The target is a polymerase nucleotidyl transferase domain-containing protein from a Theionarchaea archaeon, possibly a single domain of it. The site is a mostly helical, hydrophobic surface bordered by charged side chains.

Target sequence: MPITAEMEEIISYLSGRDDYAIFAGFAAFLHTGVEPSPDIDILIDLPEKVGKIMEDFLEKGWKRICYSSQHFVTGTVKNHDTTLDICFSPPACHALLPGRTTISYEGTPLLVITPEALFLTKMNQLTSPLRTDAKTARDRQVIEILRKKIEVSALRELLDNLEDSFWTLGWY

Starting minibinder: MTADEKIDAAGNKMLDTVLNTSRSIKKAGGSDDDYDELVDLAIKLIYEFIEATKEIKREDAEAKQ

Predicted starting complex, target first:
Amino acid sequence: MPITAEMEEIISYLSGRDDYAIFAGFAAFLHTGVEPSPDIDILIDLPEKVGKIMEDFLEKGWKRICYSSQHFVTGTVKNHDTTLDICFSPPACHALLPGRTTISYEGTPLLVITPEALFLTKMNQLTSPLRTDAKTARDRQVIEILRKKIEVSALRELLDNLEDSFWTLGWY
Amino acid sequence: MTADEKIDAAGNKMLDTVLNTSRSIKKAGGSDDDYDELVDLAIKLIYEFIEATKEIKREDAEAKQ
């Protein structure tokens, strides 16, 4: 699936920010080249920024799909077939933001979770009973490529710092 | 148990195995080789989980016929 104009709008919005990391399907695309669904998922470093980013996209004509502010703060906005998911989650942010890396996409530097973090989140993501066969096939491709990118010392550090609650999170 | 509950249980078993192995490596003062083997174990368990999920879904579909 090609990158949509709506996904490019998200990428442009993220340009120059230092308070986020891309994770899930688009992070997999950036690391491996395996084609994503038309969704972008970001972790954000402060809970109040979830609503603020949603408002910025509402002003751009995107539609509000959901917002939750219980223990973790999450929000979703949509335009055509493209979704931006915004998440503040202390276990995820503590584990995934400090190590984030930069990947240039068509000249735009983007902050992305590490290959090691992506591997762990893919393992958790695969446990969903709602995972389609097509998504599972893409996950296998991603995992095979990620195996070659994993640095053992980085994985050890990540695993040593994981909270037990990391494994019970609904990442998406 | 429903198919969803069986899949959830199988996924938790996979995750618990990886986590318990990671903790054992850390407790033993493990080497880079031990963590390299952990990645290979995790991948093996992922593939086994994927096959188990296919079987659970197939059995559920047959039971509903």

All structures and binding outcomes described here were computed, not measured. Residues numbered up to 65 belong to the binder, and those above 100 to the target.

The binder began with two helices against the site. From the first, Leu15, Val18 and Leu19 covered the target around Met123 and Trp167. From the second, Ile43, Ile46, Phe49 and Ile50 covered the region around Phe119, Leu126 and Ile143. Salt bridges joined Arg23 to Asp164, Asp32 to Arg156, and Asp36 and Asp40 to Arg147.

The first variant, V39L, lengthened a second-helix valine that lay against Arg147 and Ile150. The result was a predicted gain, and the substitution was carried forward. Leucine kept those neighbours and also reached Phe119 and Leu155, probably filling hydrophobic space that valine left open. Elsewhere, Tyr35 gained a hydrogen bond to Asp160, while Tyr47 lost its own to Glu144.

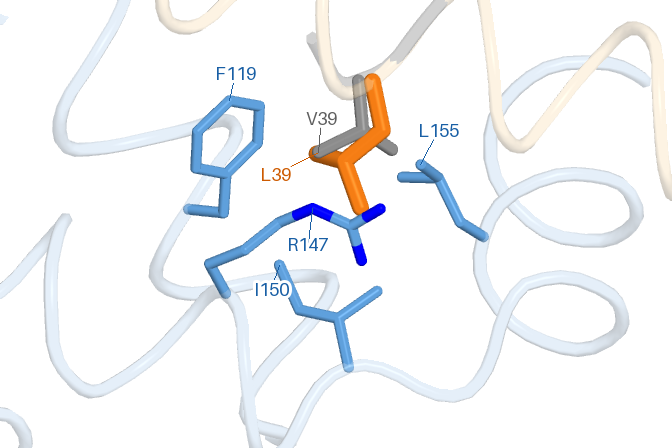
V39L, with the old side chain in gray, the new one in orange, and target residues Phe119, Arg147, Ile150 and Leu155 in blue. These views use one predicted model apiece and draw its polar contacts as dashes; the text goes by what most predictions agree on, which may be fewer bonds.

A10K replaced a first-helix alanine that had no lasting contact with the target. Predicted binding stayed level with the best design so far, and the substitution was not kept. Lysine found no partner either, which may explain the indifference.

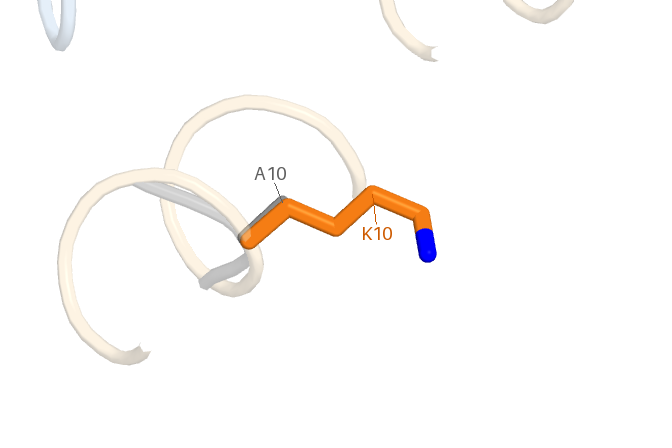
A10K, with no target residue near enough to draw.

I43F put an aromatic ring where isoleucine touched Phe119, Ile143 and Arg147. The modelled interface neither improved nor deteriorated overall. Phenylalanine met the same residues and the Tyr47 hydrogen bond returned, but Arg147 lost contact with Asp36 and Leu39, so the changes may have cancelled.

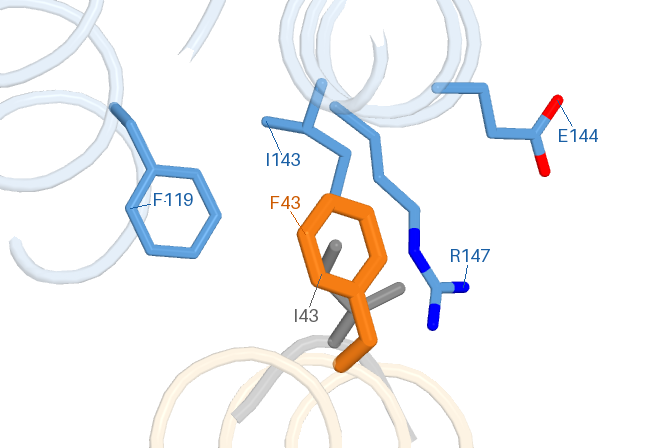
I43F among target residues Phe119, Ile143, Glu144 and Arg147.

In L19F, the leucine resting on Trp167 was enlarged. Expected binding was about the same. The ring touched Asp164 as well as Trp167, but extra bulk beside a charged residue apparently added little.

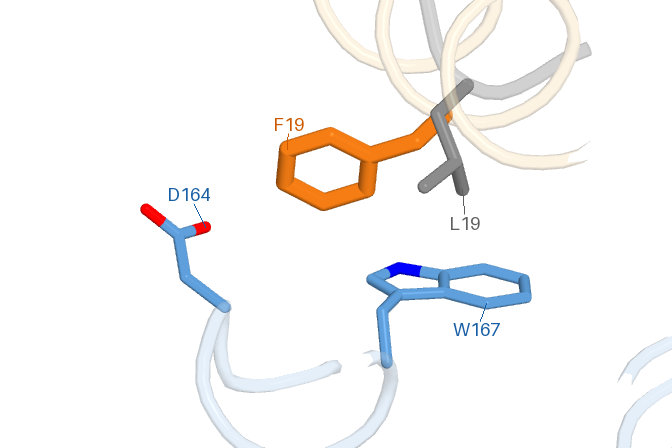
L19F beside the target's Asp164 and Trp167.

D4Q/M14R/I50T changed an aspartate against Pro129, a methionine grazing Met123 and Thr127, and an isoleucine seated on Leu126 and Thr136. The combination was predicted to impair binding. Gln4 and Arg14 only brushed the target, and Thr50 held Thr136 but lost Leu126. A smaller, polar residue at position 50 is a plausible cause, though its effect was not isolated.

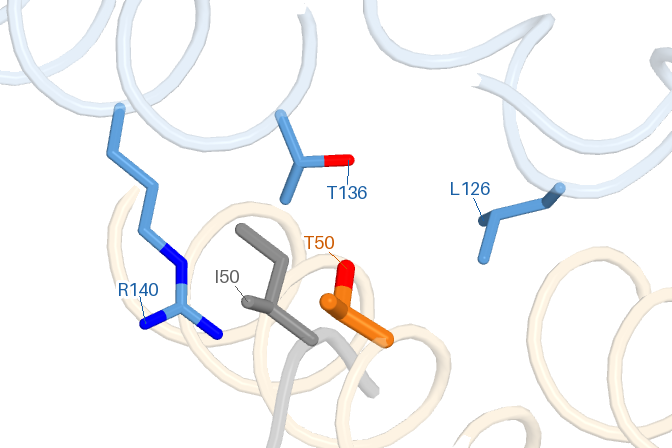
I50T with target residues Leu126, Thr136 and Arg140.

I50G, on its own, removed that same side chain from Leu126 and Thr136. A large predicted loss followed, and the binder could no longer be placed reliably. Glycine offers no side chain to bury and tends to loosen helices, and either effect could have contributed.

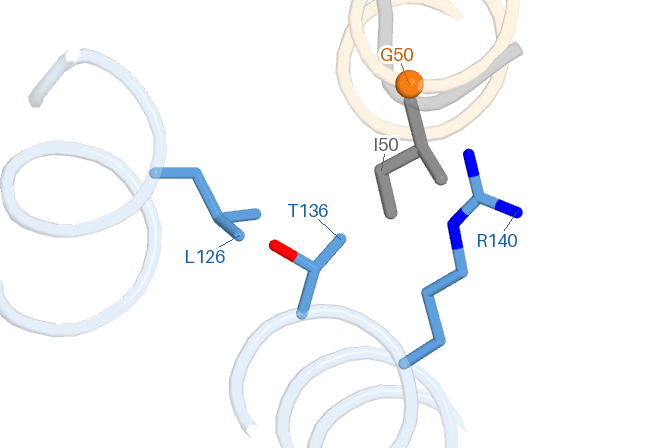
I50G near the target's Leu126, Thr136 and Arg140.

L19M/D36W/E51H altered the leucine on Trp167, the aspartate that paired with Arg147 and touched Val152, and a glutamate skimming Arg140. This variant was expected to be a much weaker binder. It adopted a different pose, with Met19 on Phe119, Trp36 among Met123, Leu126 and Ile143, and His51 hydrogen-bonded to the backbone of Leu159 and Leu162. The bulky tryptophan may have favored the hydrophobic centre over its original spot at the edge.

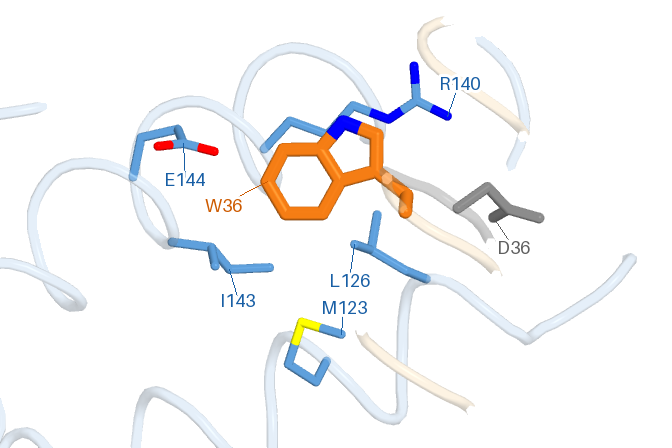
D36W with target residues Met123, Leu126, Arg140, Ile143 and Glu144, the old binder overlaid on the new pose.

L15R/R23K/A42P replaced the leucine lying on Met123, Thr127 and Trp167, the arginine paired with Asp164, and the alanine against Phe119. It was predicted to destabilize the complex severely, and no dependable pose emerged. A charge in a hydrophobic patch and a proline within a helix are both likely liabilities, but they cannot be separated here.

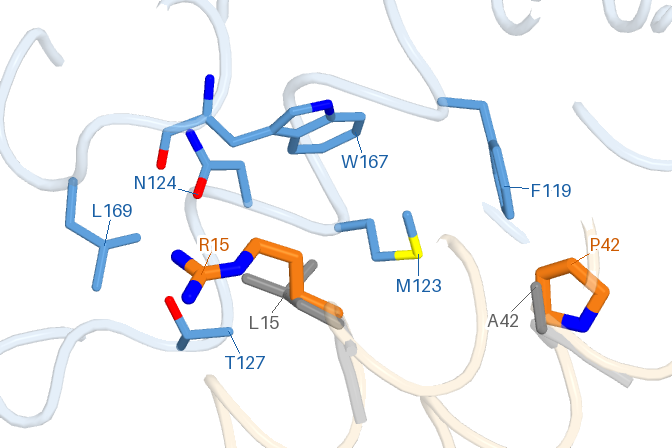
L15R and A42P overlaid on the earlier pose, near target residues including Phe119, Met123, Thr127 and Trp167.

N12M/R23N/I46W involved an asparagine without a steady partner, the arginine bridging to Asp164, and an isoleucine nestled among Phe119, Met123, Leu126 and Ile143. The modelled interface deteriorated sharply, leaving the binder's placement uncertain. Tryptophan may be too large for position 46, and asparagine at position 23 cannot form a salt bridge.

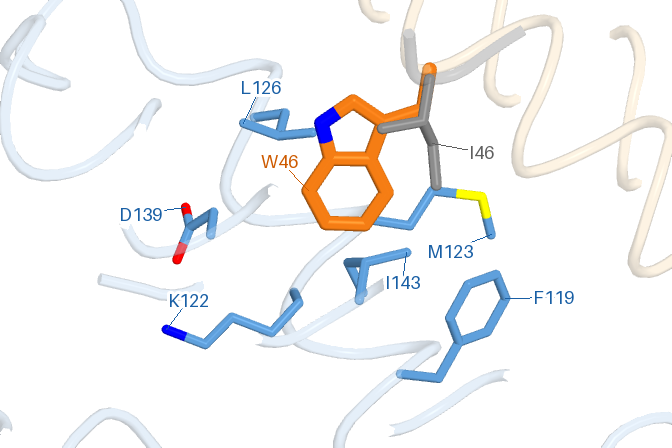
I46W among target residues including Phe119, Met123, Leu126 and Ile143.

S22T/R23K/I50V exchanged a serine at the fringe of Leu159, the partner of Asp164, and the isoleucine on Leu126 and Thr136. The predicted loss was large. Thr22 settled against Leu159 and Lys23 preserved the salt bridge, but Val50 lost Leu126 and Ile43 slipped off Ile143. Shortening position 50 is again a suspect, although these small shifts hardly explain so large an effect.

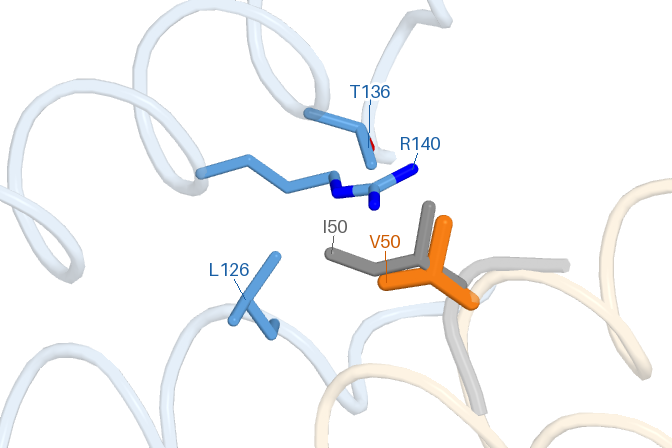
I50V beside target residues Leu126, Thr136 and Arg140.

D4E/D8F/M14L changed the first helix, where Asp4 met Pro129, and Asp8 and Met14 lightly touched the surface around Thr127. Predicted binding was essentially unchanged. Glu4 stayed on Pro129, Phe8 found no stable contact and Leu14 only grazed Thr127, suggesting that little surface was newly buried.

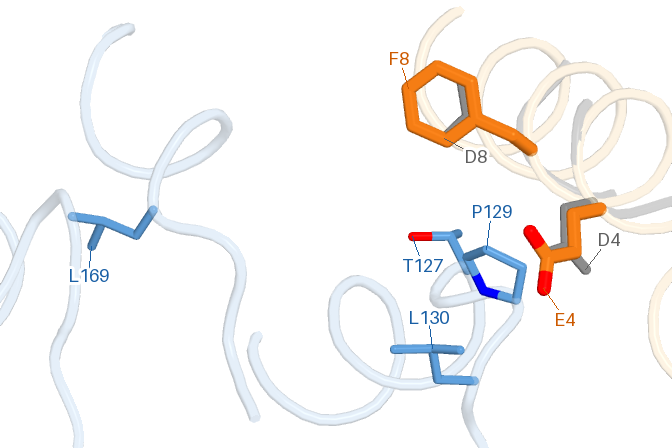
D4E and D8F with the target's Thr127, Pro129, Leu130 and Leu169.

D36V removed the charge from the aspartate that paired with Arg147 and leaned on Val152. The complex was predicted to be about as stable as before. Valine kept Val152 without the salt bridge, so that pairing appears dispensable, perhaps because Asp40 also engaged Arg147.

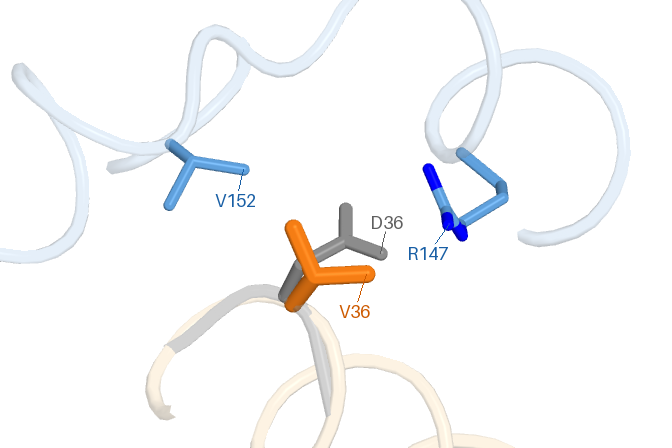
D36V next to target residues Arg147 and Val152.

L38I swapped a leucine in only glancing contact with Leu159 for its isomer. It was predicted to impair binding greatly. Ile38 had no persistent target contact, and the contacts do not explain the result. Branching closer to the backbone might disturb the binder's own helix packing.

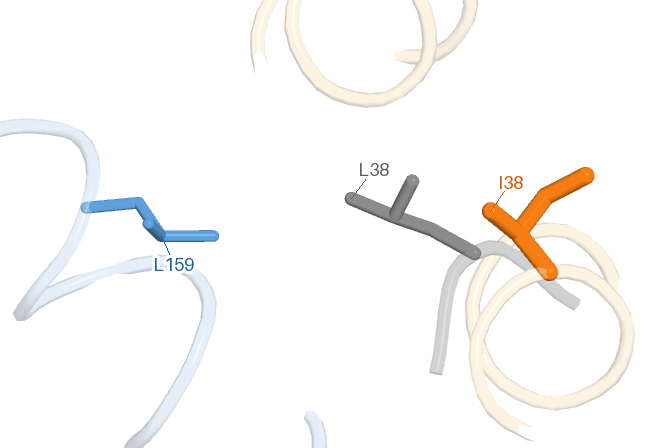
L38I and the target's Leu159.

A10V/Y35F/D36E changed the non-contacting alanine, the tyrosine that lay on Arg156 and hydrogen-bonded to Asp160, and the aspartate beside Arg147 and Val152. The modelled interface deteriorated markedly. Val10 remained away from the target and Glu36 kept the aspartate's contacts. Phe35 still met Arg156 but lacked the hydroxyl for Asp160, and Ala42 left Phe119. Those losses may have outweighed a new salt bridge from Lys26 to Asp160.

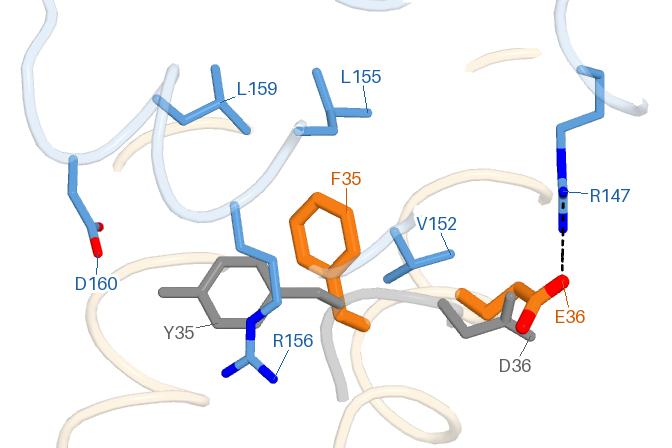
Y35F and D36E with target residues including Arg147, Val152, Arg156 and Asp160.

L19M/S22A/L39V replaced the leucine on Trp167 and the serine near Leu159, and reverted the leucine that reached Phe119 and Leu155. There was no appreciable predicted gain or loss. Val39 gave up those added contacts and Ala22 stayed marginal, while Met19 spread across Leu159, Leu162 and Trp167, possibly compensating. The best design so far still carried V39L alone.

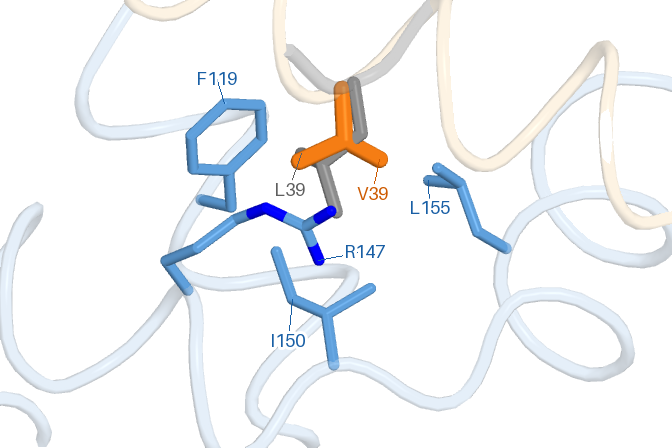
L39V among the target's Phe119, Arg147, Ile150 and Leu155.

D4I/F49Q/I50G altered the aspartate on Pro129, the phenylalanine on Leu126 and Thr127, and the isoleucine on Leu126 and Thr136. The variant was expected to be a weaker binder. Ile4 kept Pro129, Gln49 hydrogen-bonded to the backbone of Leu126, and Gly50 scarcely reached Arg140. Reduced hydrophobic cover of Leu126 probably hurt, though it is unclear why the loss was milder than with I50G alone.

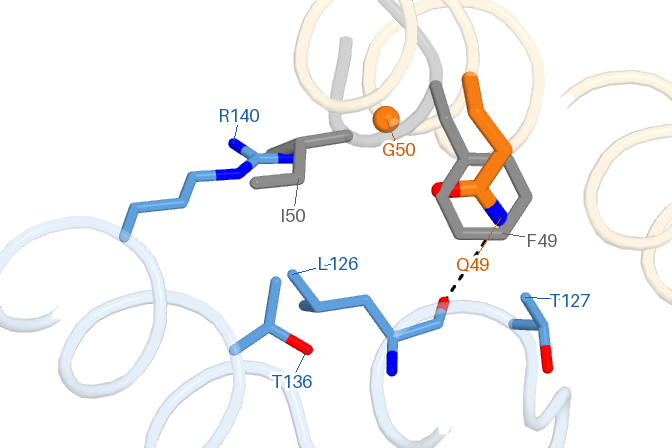
F49Q and I50G with target residues Leu126, Thr127, Thr136 and Arg140.

D4V/L19S/D36S replaced the aspartate on Pro129, the leucine on Trp167, and the aspartate contacting Arg147 and Val152. Together they were predicted to stabilize the complex, and all three were kept. Val4, Ser19 and Ser36 still touched Pro129, Trp167 and Val152, respectively. The salt bridge from position 36 disappeared and Ile43 left Ile143, while Met14 settled onto Met123 and Leu15 reached Asn124. The first helix may have seated more closely, but no single substitution can take the credit.

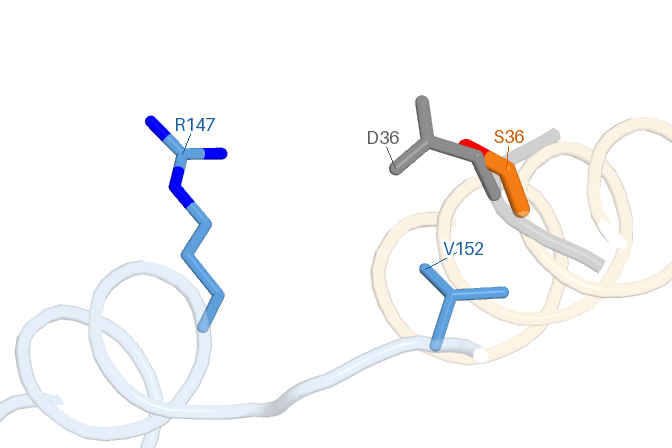
D36S beside the target's Arg147 and Val152.

The best design overall was D4V/L19S/D36S/V39L, with a confidently modelled interface and a large predicted gain over the start.

Final sequence: MTAVEKIDAAGNKMLDTVSNTSRSIKKAGGSDDDYSELLDLAIKLIYEFIEATKEIKREDAEAKQ

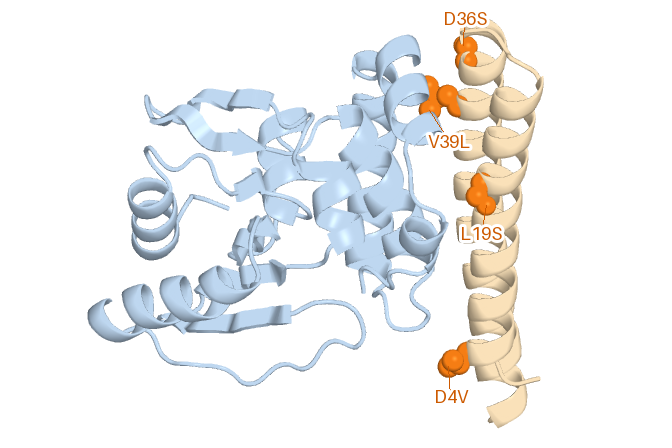
The whole final complex, with the target in pale blue, the binder in pale orange and side chains that differ from the start as orange spheres.

For this target, the predictions favor a closely fitted hydrophobic face over Phe119, Met123 and Leu126. The binder supplies it through Leu15, Ala42, Ile46 and Phe49, with isoleucine or phenylalanine at position 43. Single substitutions most directly support leucine at 39, which reaches Phe119 and Leu155, isoleucine at 50, and leucine at 38 despite its slight contact. At the polar edge, the predictions favor keeping Tyr35 opposite Asp160 and Arg23 opposite Asp164, although that evidence comes from combined substitutions.

Positions 4, 19 and 36 accept more varied side chains, and 36 needs no charge. Every variant that shortened Ile50 gave a predicted loss. Less certainly, the predictions also argue against a charge at 15, tryptophan at 36 or 46, proline at 42 and a polar residue at 49.